Scientist: What surface does this nanobody cover on its target, a bacterial acyl carrier protein?

The target sequence is MSVQHEIRQFIIDNFLMGQDSDDLKDDSSFLEEGVIDSTGVLELVGFLEENYNIKVEDEELIPENLDSIKNICAYIKLKRSN

The starting nanobody is EVQLVESGGGLVQAGGSLRLSCAASGFTLSDANVYWYRQAPGKEREWVAAIYFFDITEYADSVKGRFTISRDNSKNTVYLQMNSLKPEDTAVYYCNVKWRPVGEPSEDYWGQGTQVTVSS

Folding the sequences together gives this model.
């Protein structure tokens, strides 16, 4: 199962009540679409750390790393290759 | 060039209040994590408060319930409202931004600091 698929499924299950939508593109902004609120960001970070065995540092907790499926996939790929 | 400028420090009686400001230029604070630190004479710099990119806030135990961090994006400014000040809050207060896009070097910006003195 690809990282992209795993992230999309987590978003669907936890923030979209299990309902996938063509409107949620890989590059859709979570902030602009209102998909995730502040508590949701913490839940997302917890999932990423547990599922991919990484540590999200405070300075990495920024929209450029986390605000879309595409951004998260790029973030995970680079974090795991280190 | 990125600059952070703190202001609002001064001399205040114990029990009083001050509002510190951190104004940014060359950088947009609305997408950043912003921190307040303080350093008292003879002591190490210590973290005080943070405001994160979804406006999640955190506070050191020593200031919880007395200090409030906030952001005004229209002014590109972060504030630290300090209430019920104690002499042990006396310090130079620093604004700090830490920023690390994945695959890029970390950036760590500091202001010059503003003095807060709380008299008994």

Colleague: A largely helical face. Its hydrophobic patch includes Leu31, Val41, Leu42, Leu61, Ile62 and Pro63, beside the acidic Asp58, Glu59, Glu60 and Glu64. The nanobody's CDR2 covers much of that patch, while CDR3 runs past the glutamates to the target's Asn65, Tyr75 and Leu78. Numbering is sequential along each chain, without an antibody scheme. All the structures and binding effects here are computed, not measured in a laboratory.

Scientist: What does the candidate Pro101Lys + Val102Ser do in CDR3?

Colleague: It ranks lower than the starting design. Pro101 lies against the target's Ile62 and Glu64, while Val102 touches Asn65, Tyr75 and Leu78 and makes a backbone hydrogen bond to Asn65. The candidate cannot be placed reliably. Losing proline's rigidity or valine's hydrophobic surface could be responsible.

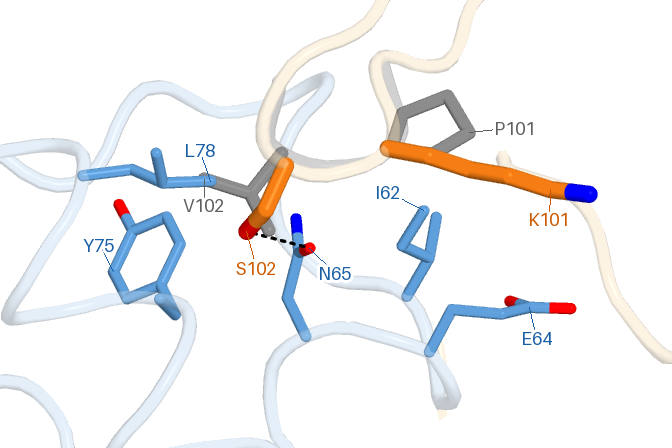
Pro101Lys + Val102Ser near the target's Ile62, Glu64, Asn65, Tyr75 and Leu78, with old side chains gray, new ones orange and target residues blue. These views use one predicted model apiece and draw its polar contacts as dashes; the discussion ignores those that don't recur across predictions.

Scientist: And Leu29Ile, in CDR1?

Colleague: Predicted affinity rises, making this the incumbent, the design that candidates are built on and compared with. Neither side chain consistently touches the target. Elsewhere, the binder's Val102 gains the target's Lys79, and its Asn33 loses a hydrogen bond to Leu61's backbone. The effect may be indirect, through loop shape.

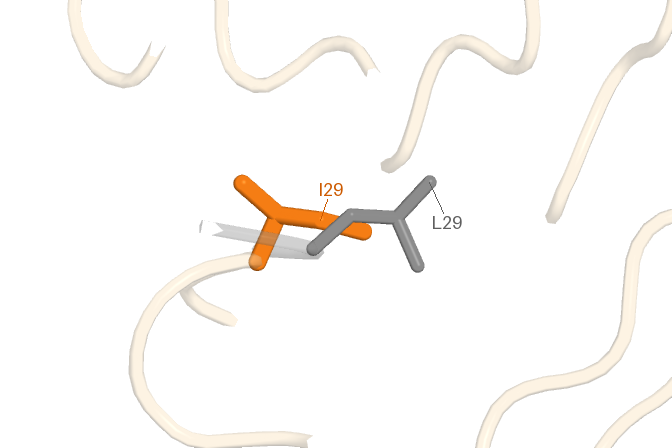
Leu29Ile, with no target residue close enough to draw.

Scientist: How does Ile56Asn + Val102Tyr fare?

Colleague: It ranks far lower. Ile56, in CDR2, rests against the target's Ser38, Val41 and Leu42, and Val102 against Tyr75, Leu78 and Lys79. The candidate's binding mode is uncertain. A polar asparagine may suit the first site poorly, or tyrosine may crowd the second.

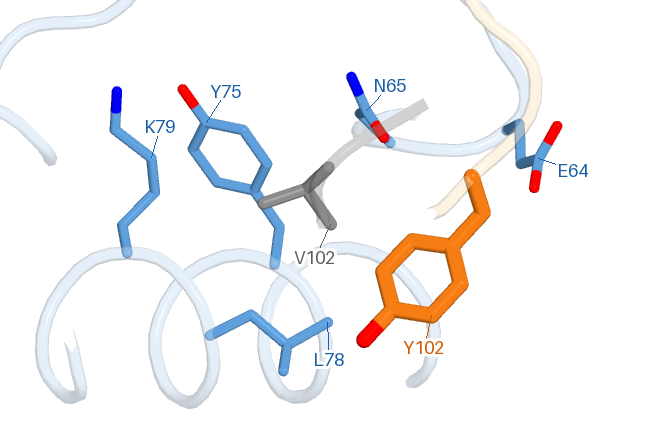
Val102Tyr laid onto the earlier design's pose, near the target's Asn65, Tyr75, Leu78 and Lys79.

Scientist: What about Trp99Asn + Val102Ile, both in CDR3?

Colleague: The pair is predicted to be tolerated, and the incumbent stays. Asn99 touches the target's Ile62 as tryptophan does, so a large ring seems dispensable there. Ile102 keeps valine's backbone hydrogen bond and its contacts with the target's Tyr75, Leu78 and Lys79, and also leans on Asn65. That fits its similar branched, hydrophobic shape.

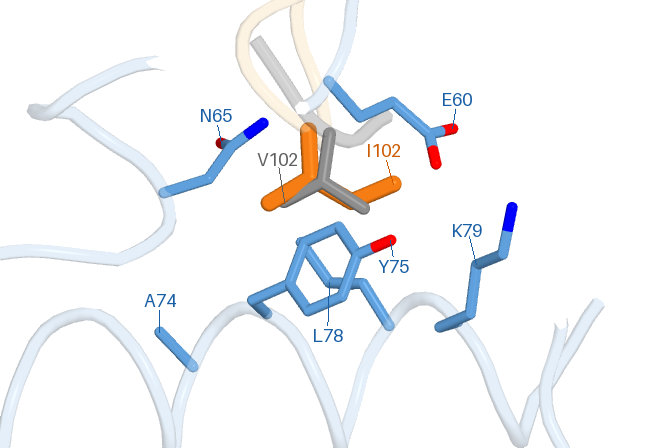
Val102Ile among the target's Asn65, Ala74, Tyr75, Leu78 and Lys79.

Scientist: And Tyr52Ile + Val102Tyr?

Colleague: The predicted effect is strongly negative. Tyr52, in CDR2, covers the target's Leu61 in the incumbent, but no dependable arrangement emerges for this candidate. Tyrosine at binder position 102 is a recurring suspect, though losing the ring at 52 may also matter.

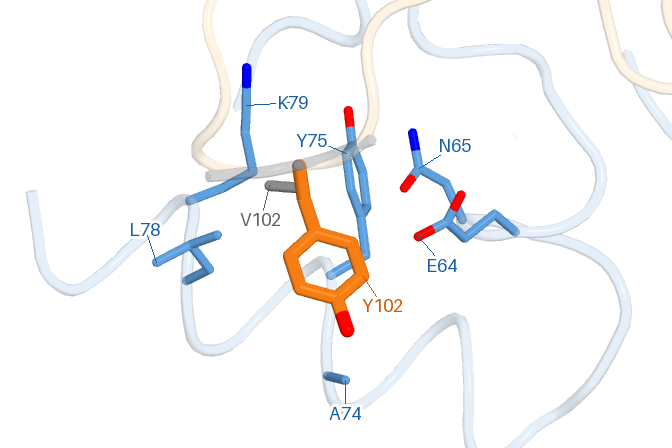
Val102Tyr near the target's Asn65, Ala74, Tyr75, Leu78 and Lys79.

Scientist: What does Ser30Arg do in CDR1?

Colleague: Predicted affinity is essentially unchanged, so serine stays. It only grazes the target's Pro63, and arginine extends that faint contact to Leu31 and Glu32. Bringing a positive charge near an acid apparently offers little without a settled salt bridge.

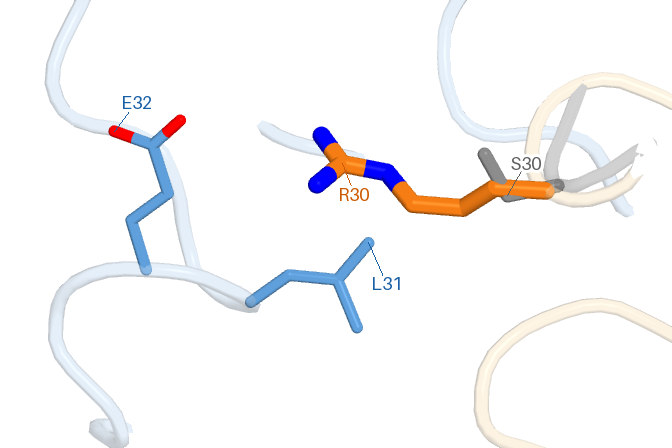
Ser30Arg near the target's Leu31 and Glu32.

Scientist: And Phe54Tyr, in CDR2?

Colleague: It ranks level with the incumbent and is not kept. Phe54 sits among the target's Phe30, Leu31, Ile36, Asp37, Ser38 and Val41. Tyrosine keeps all but Phe30 and adds hydrogen bonds to Asp67 and Leu31's backbone. However, the binder's Phe53 loses those same partners, so the gain may be only an exchange.

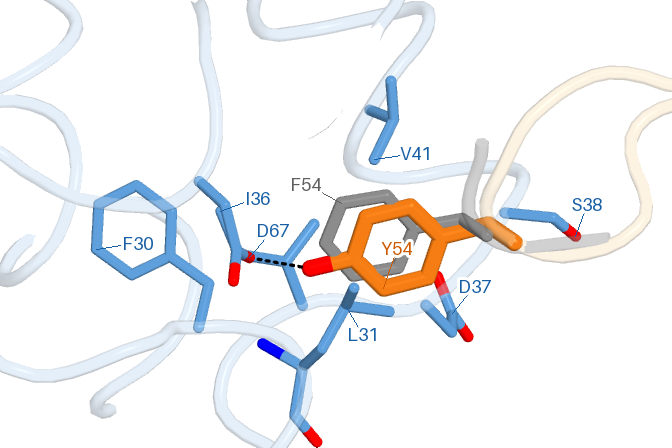
Phe54Tyr among the target's Phe30, Leu31, Ser38, Val41 and Asp67.

Scientist: Suppose the candidate is Phe54Tyr + Ile56Leu?

Colleague: The predicted effect is neutral, and the incumbent stands. Tyr54 now touches just the target's Ser38 and Val41, while Leu56 keeps Leu42 but lets go of Ser38 and Val41. The binder's Asn33 regains its bond to Leu61. Keeping an aromatic beside an aliphatic side chain may matter more than the exact contacts.

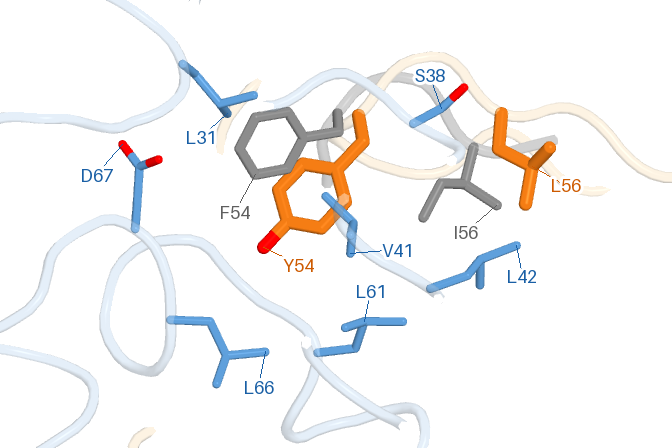
Phe54Tyr + Ile56Leu near the target's Ser38, Val41 and Leu42.

Scientist: How about Ser30Pro + Phe53Tyr?

Colleague: That is expected to hurt. Ser30 is peripheral, but Phe53, in CDR2, nestles among the target's Leu31, Leu61, Ile62, Pro63, Leu66 and Asp67. The candidate's position on the target is unresolved. Proline might distort CDR1, or the hydroxyl might be awkward in that mostly hydrophobic site.

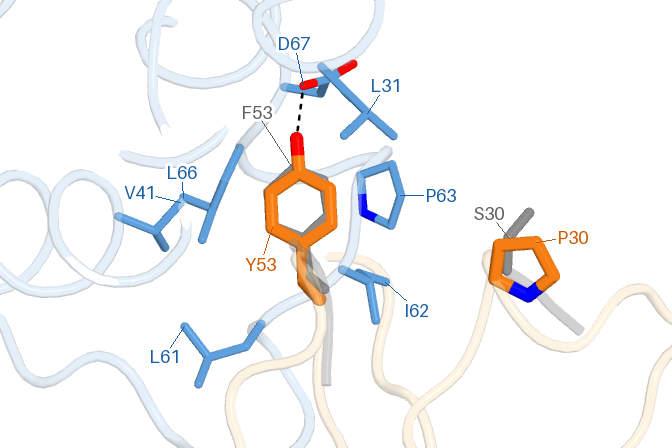
Ser30Pro + Phe53Tyr near the target's Leu31, Leu61, Ile62, Pro63, Leu66 and Asp67.

Scientist: And Asp31Gly, in CDR1?

Colleague: Predicted affinity falls sharply. Asp31 only brushes the target's Ile62 and Pro63, yet with glycine there is no trustworthy placement. Such light contacts do not explain the loss, although glycine could loosen the loop.

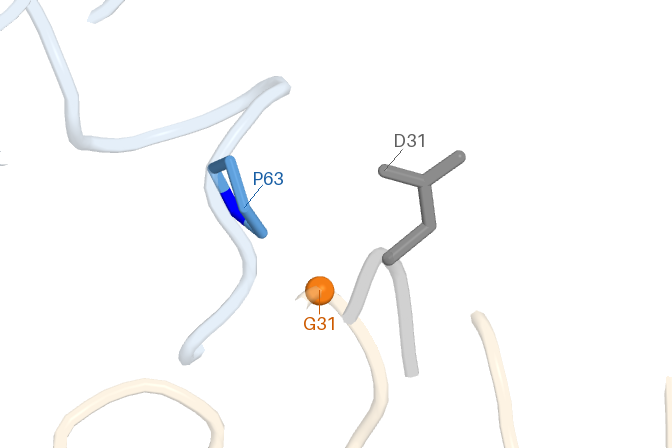
Asp31Gly beside the target's Pro63.

Scientist: What happens with Ser106Asn, in CDR3?

Colleague: It ranks lower. Serine hydrogen-bonds to the target's Glu59, whereas asparagine makes no lasting contact, even though the binder's Lys98 now meets that glutamate. The short hydroxyl side chain seems better placed to reach the carboxylate.

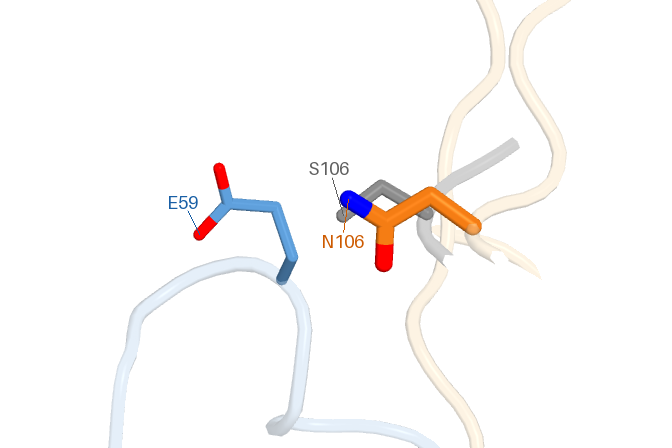
Ser106Asn beside the target's Glu59.

Scientist: And Ser30Gly, back in CDR1?

Colleague: It is predicted to be tolerated, without displacing the incumbent. Glycine skims the target's Pro63 just as serine does. With arginine also accepted, this side chain appears to contribute little.

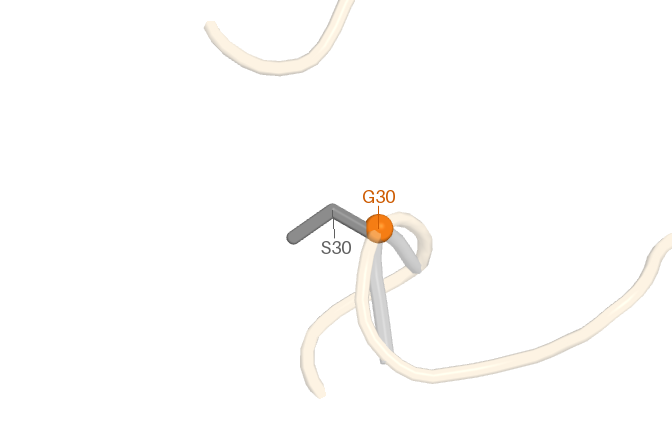
Ser30Gly, with no target residue within drawing range.

Scientist: What do you make of Phe54Met + Val102Phe?

Colleague: It is predicted to be severely damaging, and the modelled complex is too uncertain to read. Methionine replaces a flat ring near the target's Ser38 and Val41 with a flexible chain. Phenylalanine puts a ring where valine fits against Tyr75 and Leu78. Either change could spoil the fit.

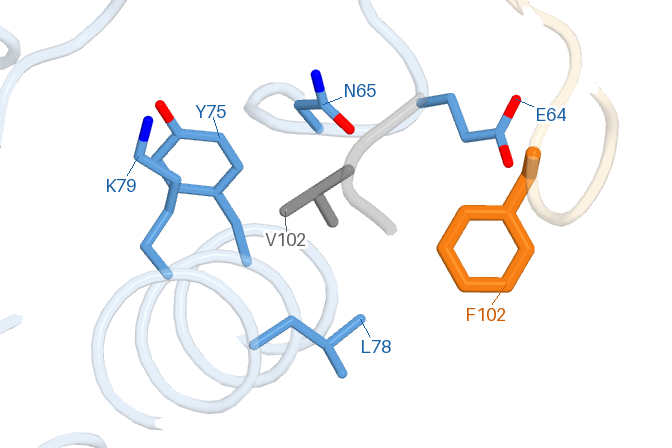
Val102Phe laid onto the earlier design's pose, near the target's Asn65, Tyr75, Leu78 and Lys79.

Scientist: And Phe53Leu, in CDR2?

Colleague: It ranks about the same, so phenylalanine stays. Leucine retains the target's Leu61, Ile62, Pro63 and Leu66 while giving up Leu31 and Asp67. Covering the middle of this hydrophobic patch seems enough to match the incumbent.

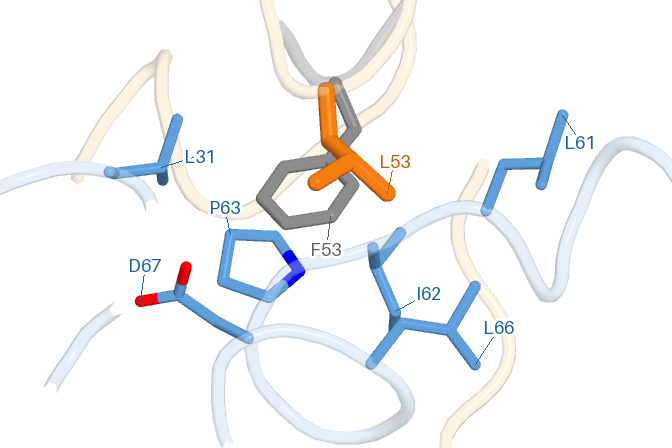
Phe53Leu near the target's Leu31, Leu61, Ile62, Pro63, Leu66 and Asp67.

Scientist: What about Phe53Trp?

Colleague: It is expected to help, and becomes the incumbent. Tryptophan keeps the target's Leu31, Ile62, Pro63 and Asp67, exchanges Leu66 for Val41, and hydrogen-bonds to Leu61's backbone. The binder's Asn33 also bonds to Leu61 again. Neighboring Phe54 leaves the target's Phe30, Leu31 and Ile36, gaining Leu42 and a backbone hydrogen bond with Ser38. The indole plausibly suits this site by combining a broad hydrophobic face with a hydrogen-bond donor.

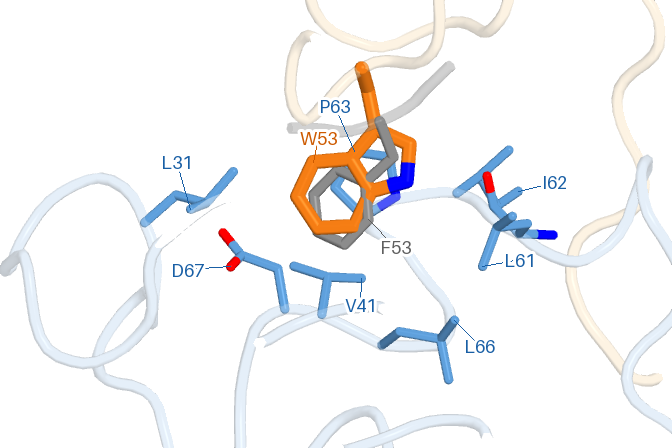
Phe53Trp among the target's Leu31, Val41, Leu61, Ile62, Pro63 and Asp67.

Scientist: How does Phe54Leu + Arg100Leu compare?

Colleague: It ranks much lower, with no credible docking. In the incumbent, Phe54 lies against the target's Ser38, Val41, Leu42 and Leu61. Arg100, in CDR3, forms salt bridges with the target's Glu59 and Glu60, plus backbone hydrogen bonds to Glu59 and Asn65. Leucine cannot supply that charge, but the missing ring at 54 may be equally responsible.

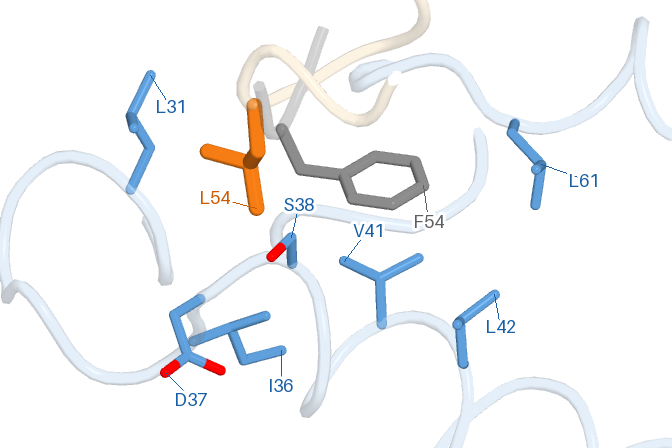
Phe54Leu near the target's Ser38, Val41, Leu42 and Leu61.

Scientist: And Phe54Leu + Val102Trp?

Colleague: Predicted affinity falls steeply, and the candidate has no well-defined place on the target. Tryptophan may be too bulky for valine's spot against the target's Tyr75 and Leu78, while leucine may fill Phe54's site poorly. The two effects cannot be separated.

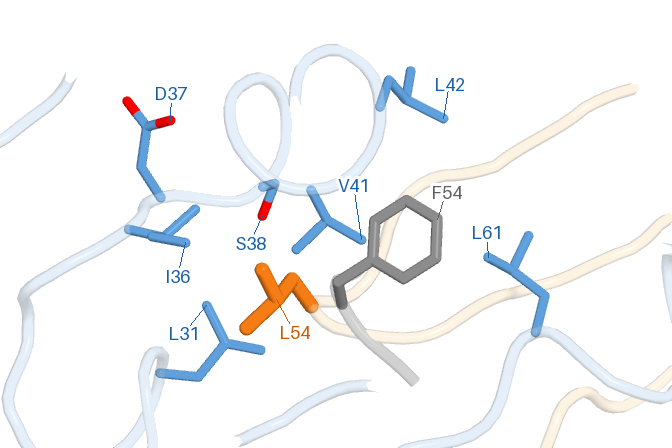
Phe54Leu laid onto the earlier design's pose, near the target's Ser38, Val41, Leu42 and Leu61.

Scientist: What does Lys98Arg + Pro101Val do in CDR3?

Colleague: The predicted effect is strongly positive, and this is the new incumbent. Arg98, like lysine, is only in glancing contact with the target's Glu59. Val101 keeps proline's contact with Glu64 and loses Ile62. Those contacts do not account for the gain. The loop may settle more favorably, but neither mutation can take the credit alone.

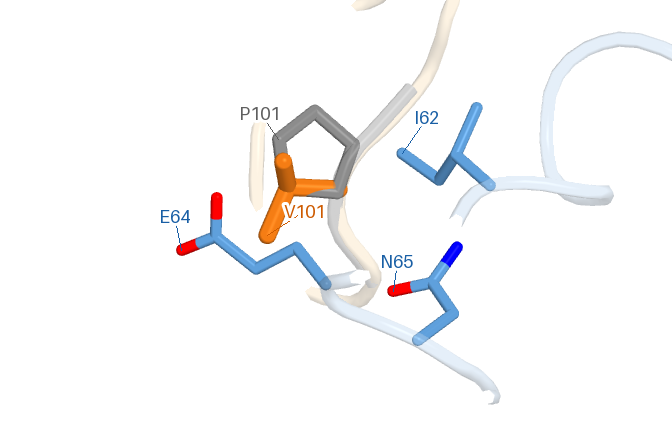
Pro101Val near the target's Ile62, Glu64 and Asn65.

Scientist: And Phe54Leu + Ser106Glu?

Colleague: It ranks far lower. Leu54 keeps the target's Ser38 and Val41 and gains Leu31 and Asp37, but loses Leu42, Leu61 and the backbone bond to Ser38. Glu106 replaces serine's hydrogen bond to the target's Glu59 with a negative charge right beside it. Repulsion and poorer hydrophobic fit are both plausible causes.

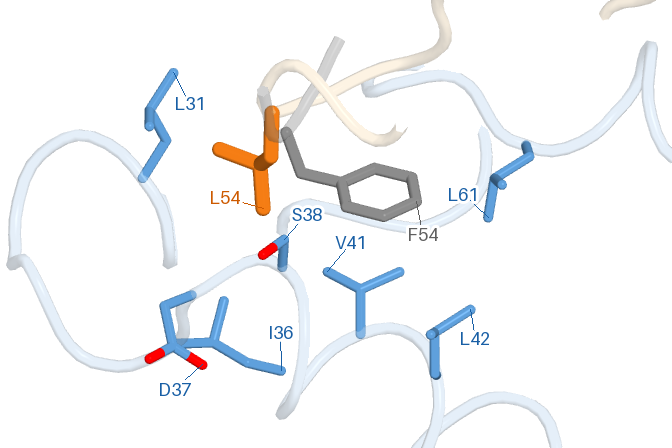
Phe54Leu near the target's Leu31, Asp37, Ser38, Val41, Leu42 and Leu61.

Scientist: Which design comes out best overall?

Colleague: The one carrying Leu29Ile + Phe53Trp + Lys98Arg + Pro101Val. It ranks far higher than the start, and its interface is predicted with confidence.

Its sequence is EVQLVESGGGLVQAGGSLRLSCAASGFTISDANVYWYRQAPGKEREWVAAIYWFDITEYADSVKGRFTISRDNSKNTVYLQMNSLKPEDTAVYYCNVRWRVVGEPSEDYWGQGTQVTVSS

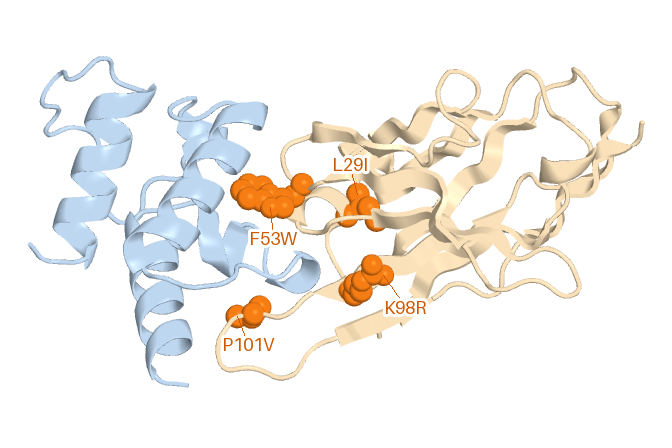
The whole final complex, with the target pale blue, the binder pale orange and side chains that differ from the start as orange spheres.

Scientist: So what does this target want from a binder?

Colleague: The predictions favor hydrophobic cover from CDR2, with polar anchors around it. Binder position 53 does best with tryptophan, which spans the hydrophobic patch and bonds to the target's Leu61 backbone. Position 54 appears to prefer phenylalanine or tyrosine, flanked by Tyr52 and an aliphatic residue at 56. The binder's Asn33 adds hydrogen bonds to the backbone of Asp58 and Leu61.

In CDR3, the favored design sets Arg100 against the target's Glu59 and Glu60, Ser106 against Glu59, and a compact branched side chain at 102 against Tyr75 and Leu78. The predictions also favor Ile29 and the pairing of Arg98 with Val101, for reasons the contacts leave open.

They argue against glycine at binder position 31 and asparagine at 106. They also discourage rings at 102, leucine or methionine at 54, and an acid at 106 facing the target's Glu59, though those warnings rest on paired mutations.